Design review of a minibinder against a COQ10 START domain protein

The surface covered by the binder took in a largely hydrophobic helix, a short stretch of strand, a few loop residues and part of a helix near the target's N-terminus. The target was the Coenzyme Q-binding protein COQ10 START domain-containing protein, and the binder was a 67-residue helical minibinder. All structures and binding effects here were a model's predictions, plausible estimates at best, and none was measured.

Target sequence: MLLFVRCVTMENAMPQISRTALVPYSAEQMYQLVNDVKSYPQFIPGCTGSRVLESGPTQMTAAVDVSKAGISKTFTTRNTLTSNQSILMHLVDGPFKKLMGGWKFTPLSADACRIEFHLDFEFTNKLIELAFGRIFKELASNMVQAFTTRAKEVYSVA

Starting binder sequence: DSNLSEADRKMLEEMYNEMKEEFEKQYKKNPDVFRDMFPDAGDDEEIKRRFYAIIEEYMREVYKALQ

The two are predicted to dock like this:
């Protein structure tokens, strides 16, 4: 058994990310912000491009380009949309054997909501995990903060 | 270097060589995965140099963890 494989496996034994925040913005506001994939390169660290490949009232296929430290990768997901309530993400293409997760928006009042982000993933192989694992985990772990900060820029300025 | 046993140093050398061998194998099977990872690299030699640098950085992290 390779020590390399054991070290990497131990470091990534729980490949999932879960984040929650209470925000002074409505569920509708936060849903619209997260669903505006075209804007991601403006504020998501490491995101260098994005595009909507297909779009409809209950689904969207989007590709997001991530680059950091000279390493680049494109992630493509099909999102199942429940307006103002959830965005469920399923893998179409990327460096993963599996990628599942999404966003949930729970109203607390007319002007506040709880946002939840969950992601369950497994990279294609240990070399890809070595090269991209830290970058992806950092990006995914900071998603809630990135959108909370963006909400201040978009909704709090006249 | 000065804080490692000879067994630990040998283990690190074996890990490094195994990662290099696995990279060469995967690169030969599907080079487009790695070319896509480094879109600004001009040739296969540069892609390999960049990936070896990733392996070397990981080995430095393992060395630090053994301190």
């Amino acid at each position: 058994m390779l020590l390399f494989v054991r070290c990497v496996t131990m470091e990534n034994a729980m490949p999932q990310i879960s984040r929650t925040a209470l925000v002074p913005y409505s569920a509708e506001q936060m849903y619209q912000l997260v669903n505006d994939v075209k804007s991601y390169p403006q504020f998501i660290p490491g995101c260098t491009g994005s595009r909507v490949l297909e779009s409809g009232p209950t689904q969207m296929t989007a590709a997001v380009d991530v680059s950091k430290a000279g390493i680049s990768k494109t992630f493509t997901t099909r999102n199942t949309l429940t307006s103002n309530q959830s965005i469920l993400m399923h893998l179409v293409d990327g460096p993963f054997k599996k990628l599942m997760g999404g966003w949930k928006f729970t109203p607390l009042s007319a002007d506040a909501c709880r946002i939840e982000f969950h992601l369950d993933f497994e990279f294609t192989n240990k070399l890809i995990e070595l090269a991209f694992g830290r970058i992806f985990k950092e990006l995914a772990s900071n998603m809630v903060q990135a959108f909370t900060t963006r909400a201040k820029e978009v909704y709090s300025v006249a | 270097d000065s804080n490692l046993s000879e067994a630990d140093r040998k283990m690190l050398e074996e890990m490094y060589n195994e990662m290099k061998e696995e990279f060469e194998k995967q690169y030969k099977k599907n080079p487009d995965v790695f070319r896509d990872m480094f879109p600004d690299a001009g040739d296969d030699e540069e892609i390999k140099r960049r990936f070896y640098a990733i392996i070397e950085e990981y080995m430095r992290e393992v060395y630090k963890a053994l301190q």

Each candidate was made by substitution in the current lead and compared with it. The starting design, which the model could not place reliably on the target, served as the first lead.

The first candidate, Q26->K + F38->Y, was a predicted regression from the current lead. It put a positive charge on the binder's first helix and added a hydroxyl to an aromatic ring in the loop after the second. The binder's position was uncertain both before and after, so no contact could explain the result.

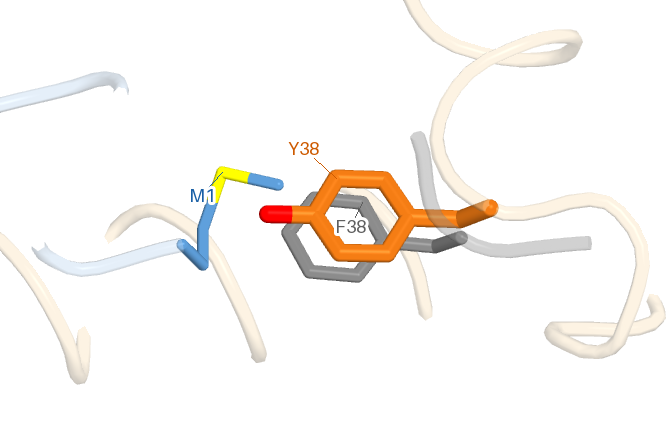
F38->Y near target M1, with the old binder laid onto the new pose; close-ups show the old side chain in gray, the new one in orange and target residues in blue. Throughout, dashed lines are the polar contacts of just the one model drawn; the text counts only contacts that most of the models share.

With M15->Q + F38->Y present, the binder's hold on the target was predicted to loosen. The same loop tyrosine was now paired with a polar amide in place of a first-helix methionine, and the binder again found no settled position. F38->Y was common to both candidates, but without a test on its own it could not be blamed.

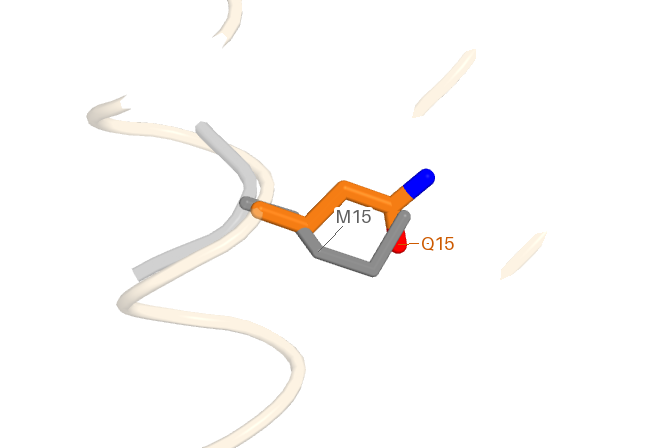
M15->Q, with the old binder laid onto the new pose and no target residue close enough to draw.

The F38->H + Y58->K variant was predicted to bind worse and was dropped. It made the loop ring smaller and more polar, and traded a third-helix aromatic for a flexible, charged chain. Both changes reduced hydrophobic surface, though without a dependable pose this was only a possible cause.

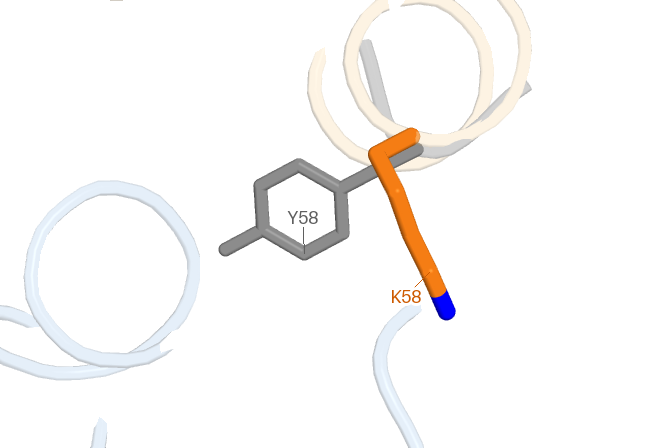
Y58->K, with the old binder laid onto the new pose and no target residue within drawing range.

Following P39->Y + R50->K, predicted affinity decreased relative to the current lead. Replacing the proline would have freed the loop backbone while adding bulk, whereas the lysine preserved the positive charge on the third helix. Neither new residue had a contact that could be trusted.

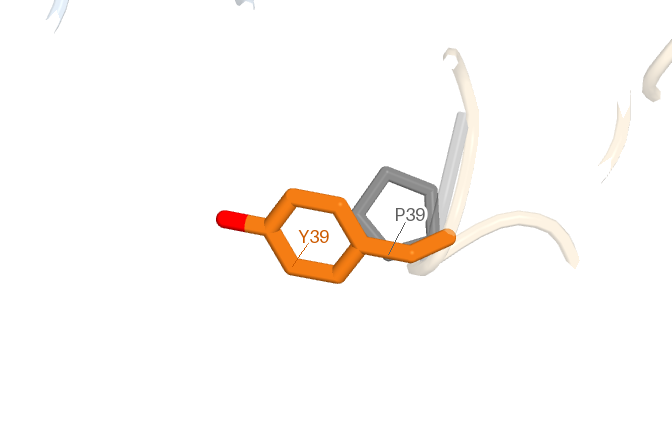
P39->Y, with the old binder laid onto the new pose and no target residue near enough to show.

One would have expected the Q26->N + F38->Q variant, on the model's evidence, to bind more weakly than the current lead. The first-helix amide became shorter, and the loop's phenyl ring gave way to a polar side chain. The docking remained unresolved and offered no explanation.

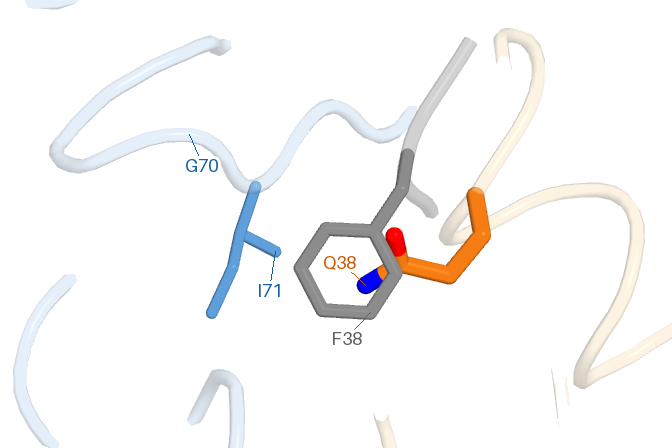
F38->Q with target G70 and I71.

When it came to F38->L + P39->I, predicted binding got worse. These substitutions kept the loop hydrophobic but removed both the aromatic ring and the proline's restraint, and the binder still had no clear placement. Greasy side chains alone were apparently not enough here.

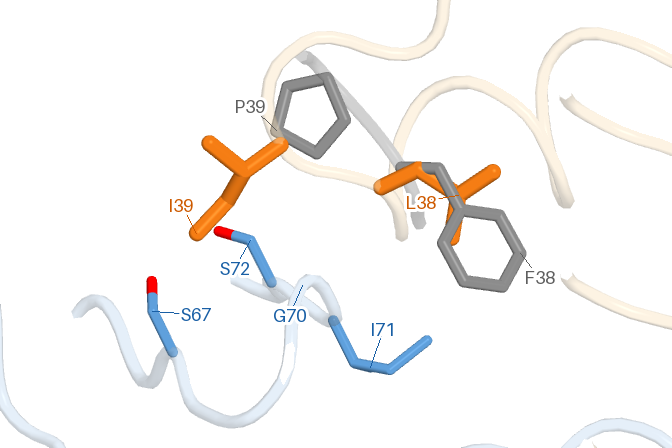
F38->L + P39->I with target S67, G70, I71 and S72, the old binder laid onto the new pose.

P39->S + E61->L was a step back from the current lead in the predictions. Serine would have made the loop more flexible, while leucine removed a negative charge from the third helix. The modelled complex was too uncertain to link the loss to either.

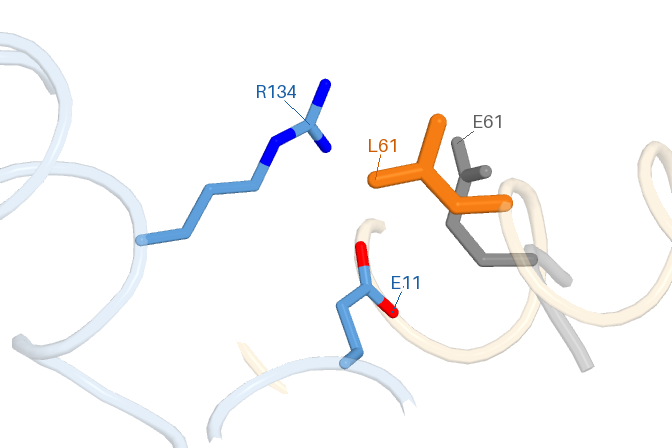
E61->L with target E11 and R134.

With Y58->H in place, the binder's hold was predicted to stay about the same. The parent tyrosine had no reliable placement, whereas the histidine rested against target L130. This suggested that a ring on the third helix could cover that leucine, but the contact brought no overall gain and the current lead was retained.

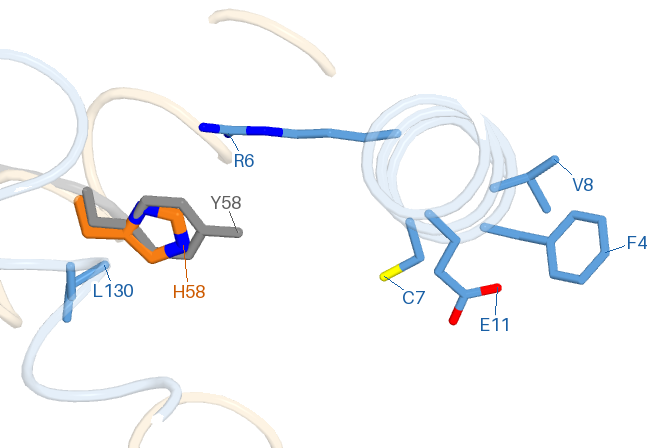
Y58->H with target F4, R6, C7, V8, E11 and L130.

The R50->F variant came out as a weaker predicted binder and was set aside. It exchanged a charged third-helix residue for an aromatic one, yet the extra hydrophobic surface did not settle the binder on the target. No contacts accounted for the decline.

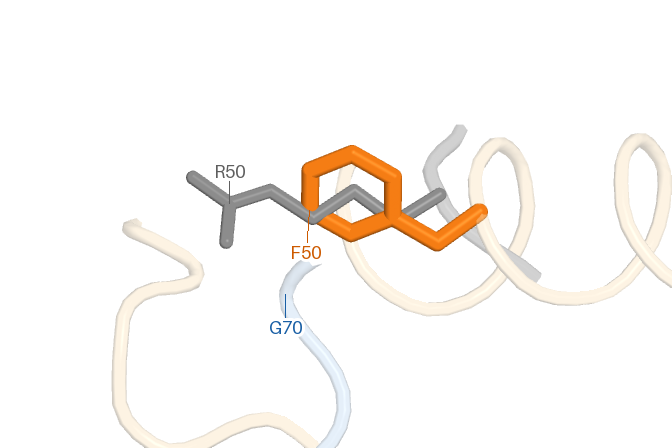
R50->F with target G70.

After Y58->F, computed affinity fell below that of the current lead. Only the tyrosine hydroxyl was removed, and the pose stayed uncertain. Since histidine had been tolerated, the position may have preferred a ring bearing a polar group, although no hydrogen bond was seen to support that inference.

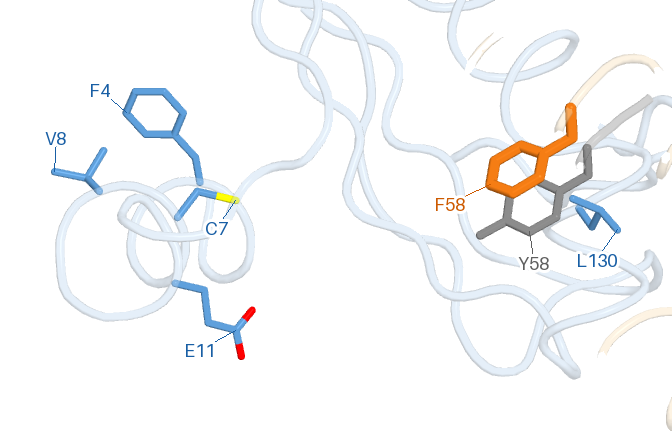
Y58->F with target F4, C7, V8, E11 and L130.

The M15->E + V33->F variant was expected to bind more tightly, and it became the current lead. Where the parent had no dependable pose, the new F33 on the binder's second helix lay against target I128 and F132. E15, on the first helix, made no consistent contact with the target. A phenyl ring reaches farther than valine and plausibly suited this hydrophobic patch, but the gain belonged to the pair, since neither substitution was tested alone.

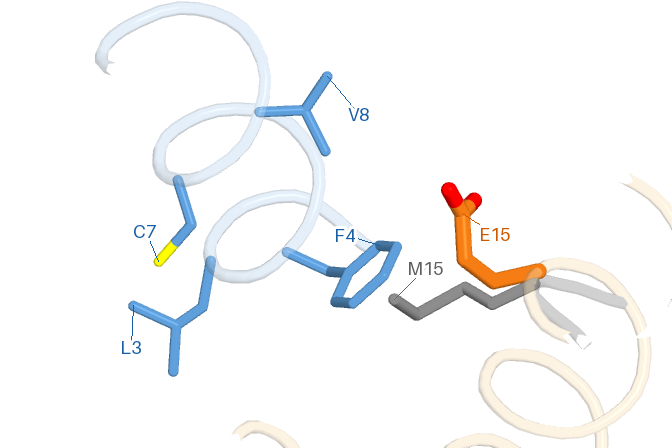
M15->E with target L3, F4, C7 and V8.

For E22->F + Y58->F, predicted binding got far worse. In the current lead, E22 on the binder's first helix leaned on target L127, while Y58 covered target K126 and L130. With phenylalanine at both positions, the model could no longer place the binder reliably. Both original residues combined a carbon surface with a polar tip, which may have suited the border between a hydrophobic patch and solvent. The shares of the loss could not be separated, though Y58->F had already fared poorly in the starting design.

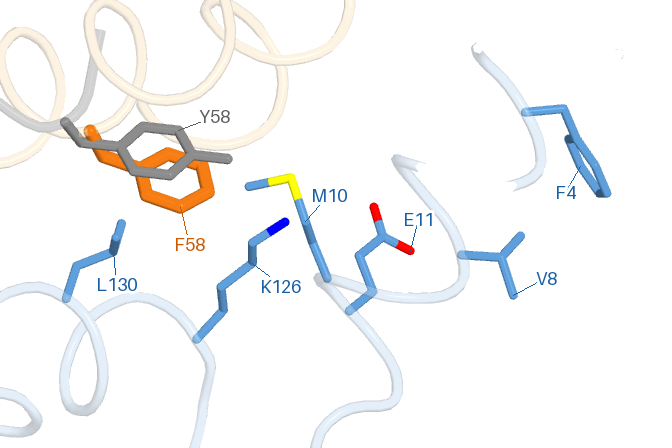
Y58->F with target F4, V8, M10, E11, K126 and L130.

E22->Y on its own was a predicted regression. The glutamate's contact with target L127 gave way to an ill-defined pose, even though tyrosine retained a polar tip. Both aromatics tried here had accompanied a loss, suggesting that a bulky ring fitted poorly beside that leucine or that the negative charge mattered.

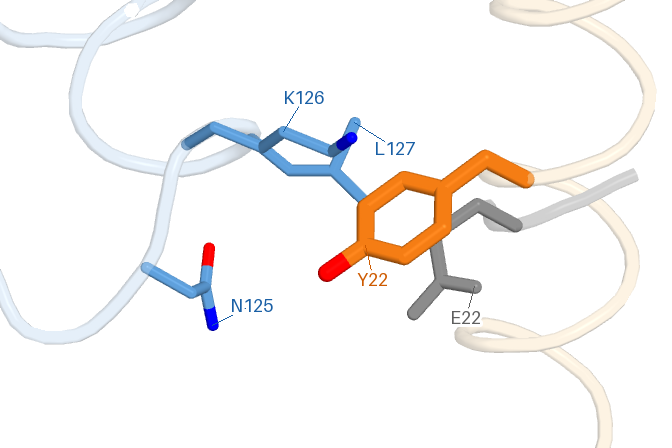
E22->Y with target N125, K126 and L127.

Given R9->K + M19->L, the binder's hold was predicted to tighten, and this candidate became the current lead. Both positions lay on the first helix. Neither arginine nor lysine at 9 engaged the target steadily, while L19 kept the contact that methionine had made with target L130. Binder F23 also came to rest on target L127. The less flexible leucine may have seated the helix better, though a contribution from K9 could not be excluded.

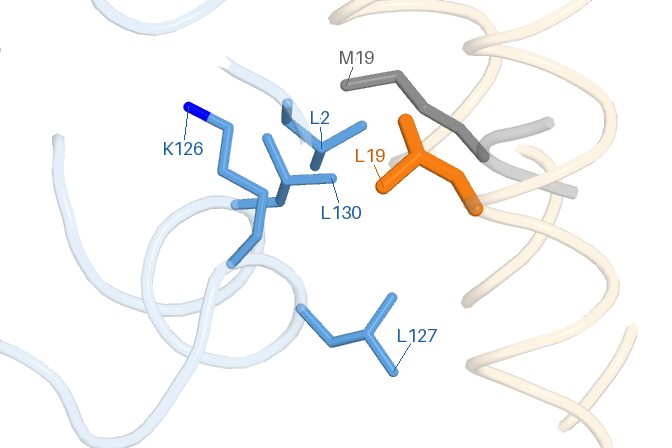
M19->L with target L2, K126, L127 and L130.

The D8->N + L19->R variant was predicted to bind far worse and was discarded. Binder D8 had no regular partner on the target, but L19 had been in contact with target L130, and after the two changes the pose became unreliable. Forcing a charge onto a hydrophobic surface that had accepted methionine and leucine was the likelier cause, although the arginine was not tested separately.

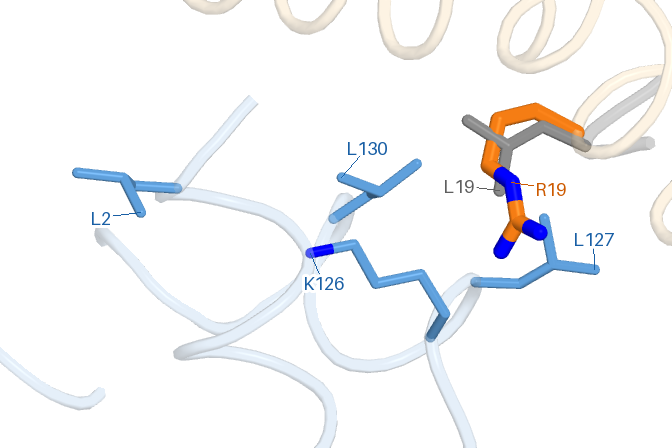
L19->R with target L2, K126, L127 and L130.

With E61->L, predicted affinity decreased against the current lead. Both glutamate and leucine at this third-helix position only grazed target R134, so the contacts themselves explained little. Glutamate could attract the arginine even at some distance, and losing that attraction was a reasonable explanation.

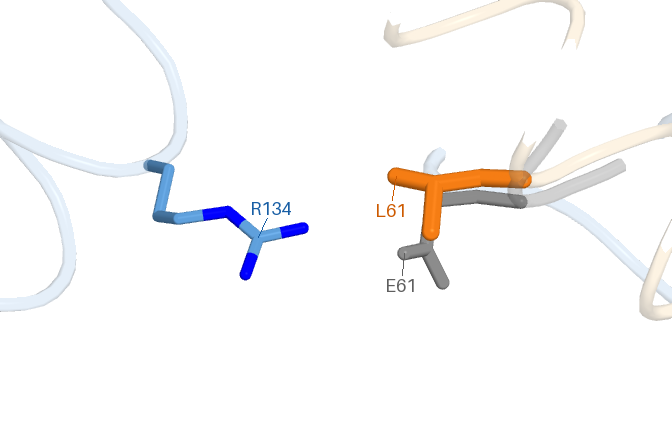
E61->L with target R134.

The model gave reason to expect the F34->W variant to bind more tightly, and it took over as the current lead. Phenylalanine at this second-helix position had no lasting contact with the target, whereas tryptophan reached target L127. Binder M37 meanwhile left target A131 and F132 and met K73 on the target's strand. The larger ring probably filled space beside L127, and the shift at M37 suggested some reseating of the second helix.

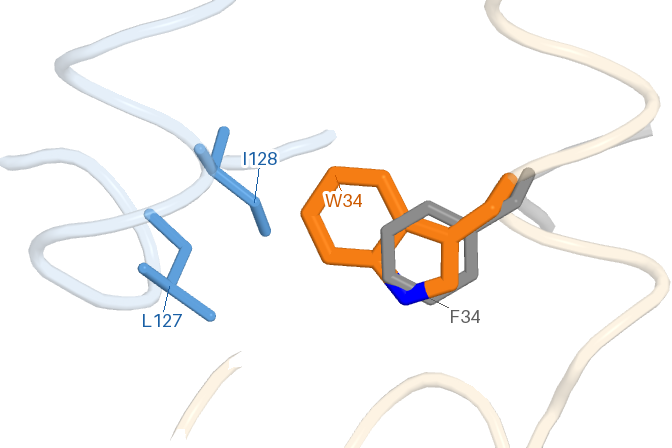
F34->W with target L127 and I128.

As for E18->Y + I55->L, predicted binding got better, making this the current lead. Position 18 on the first helix had no stable target contact as either residue, and position 55 on the third merely brushed target L130 before and after. Binder L19 actually lost its contact with L130, so the contacts did not explain the gain. Leucine's greater preference for helices, or the removal of a charge at 18, might have helped indirectly.

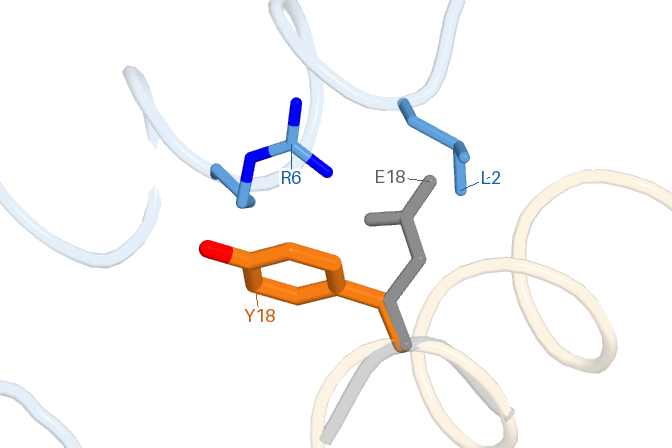
E18->Y with target L2 and R6, the old binder laid onto the new pose.

That candidate was the best overall, carrying R9->K + M15->E + E18->Y + M19->L + V33->F + F34->W + I55->L. It was predicted to bind far better than the starting design, and its interface was modelled with confidence.

Final binder sequence: DSNLSEADKKMLEEEYNYLKEEFEKQYKKNPDFWRDMFPDAGDDEEIKRRFYAILEEYMREVYKALQ

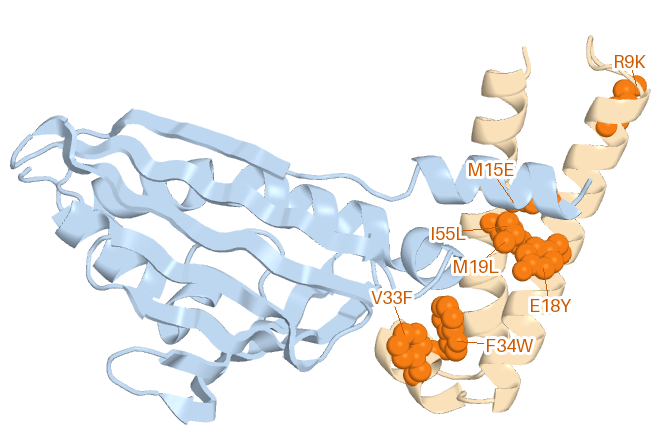
The whole final complex, with the target in pale blue, the binder in pale orange and side chains that differ from the start as orange spheres.

The predictions favored a binder that wrapped the target's hydrophobic helix, above all L127. In the final model, binder L19, E22, F23, Q26, W34 and F51 surrounded that leucine. Binder F33 covered target I128, F51 and I54 met target A131, and I54 and Y58 lay on target L130, with Y58 also reaching target K126. The preferred chemistry was a large aromatic at 34, supported by a single substitution, along with an aromatic at 33 and an aliphatic residue at 19, both supported by paired ones.

At the margins, the favored design used polar groups: binder Q26 hydrogen-bonded to target N125, and binder E61 formed a salt bridge with target R134. Along the target's strand, binder M37 contacted I71 and K73 and made a backbone-to-backbone hydrogen bond with S72, while binder F38 rested on target I71 and binder P39 on target S72.

The predictions argued against an aromatic at binder position 22, phenylalanine at 58, leucine in place of the acid at 61 and, probably, arginine at 19. They also leaned toward keeping F38 and P39 and avoiding phenylalanine at 50, though that evidence came from uncertain poses and, for the loop, only from paired substitutions. Overall they favored added hydrophobic bulk on the binder's second helix, facing target L127 and I128, with the polar residues at the rim left in place.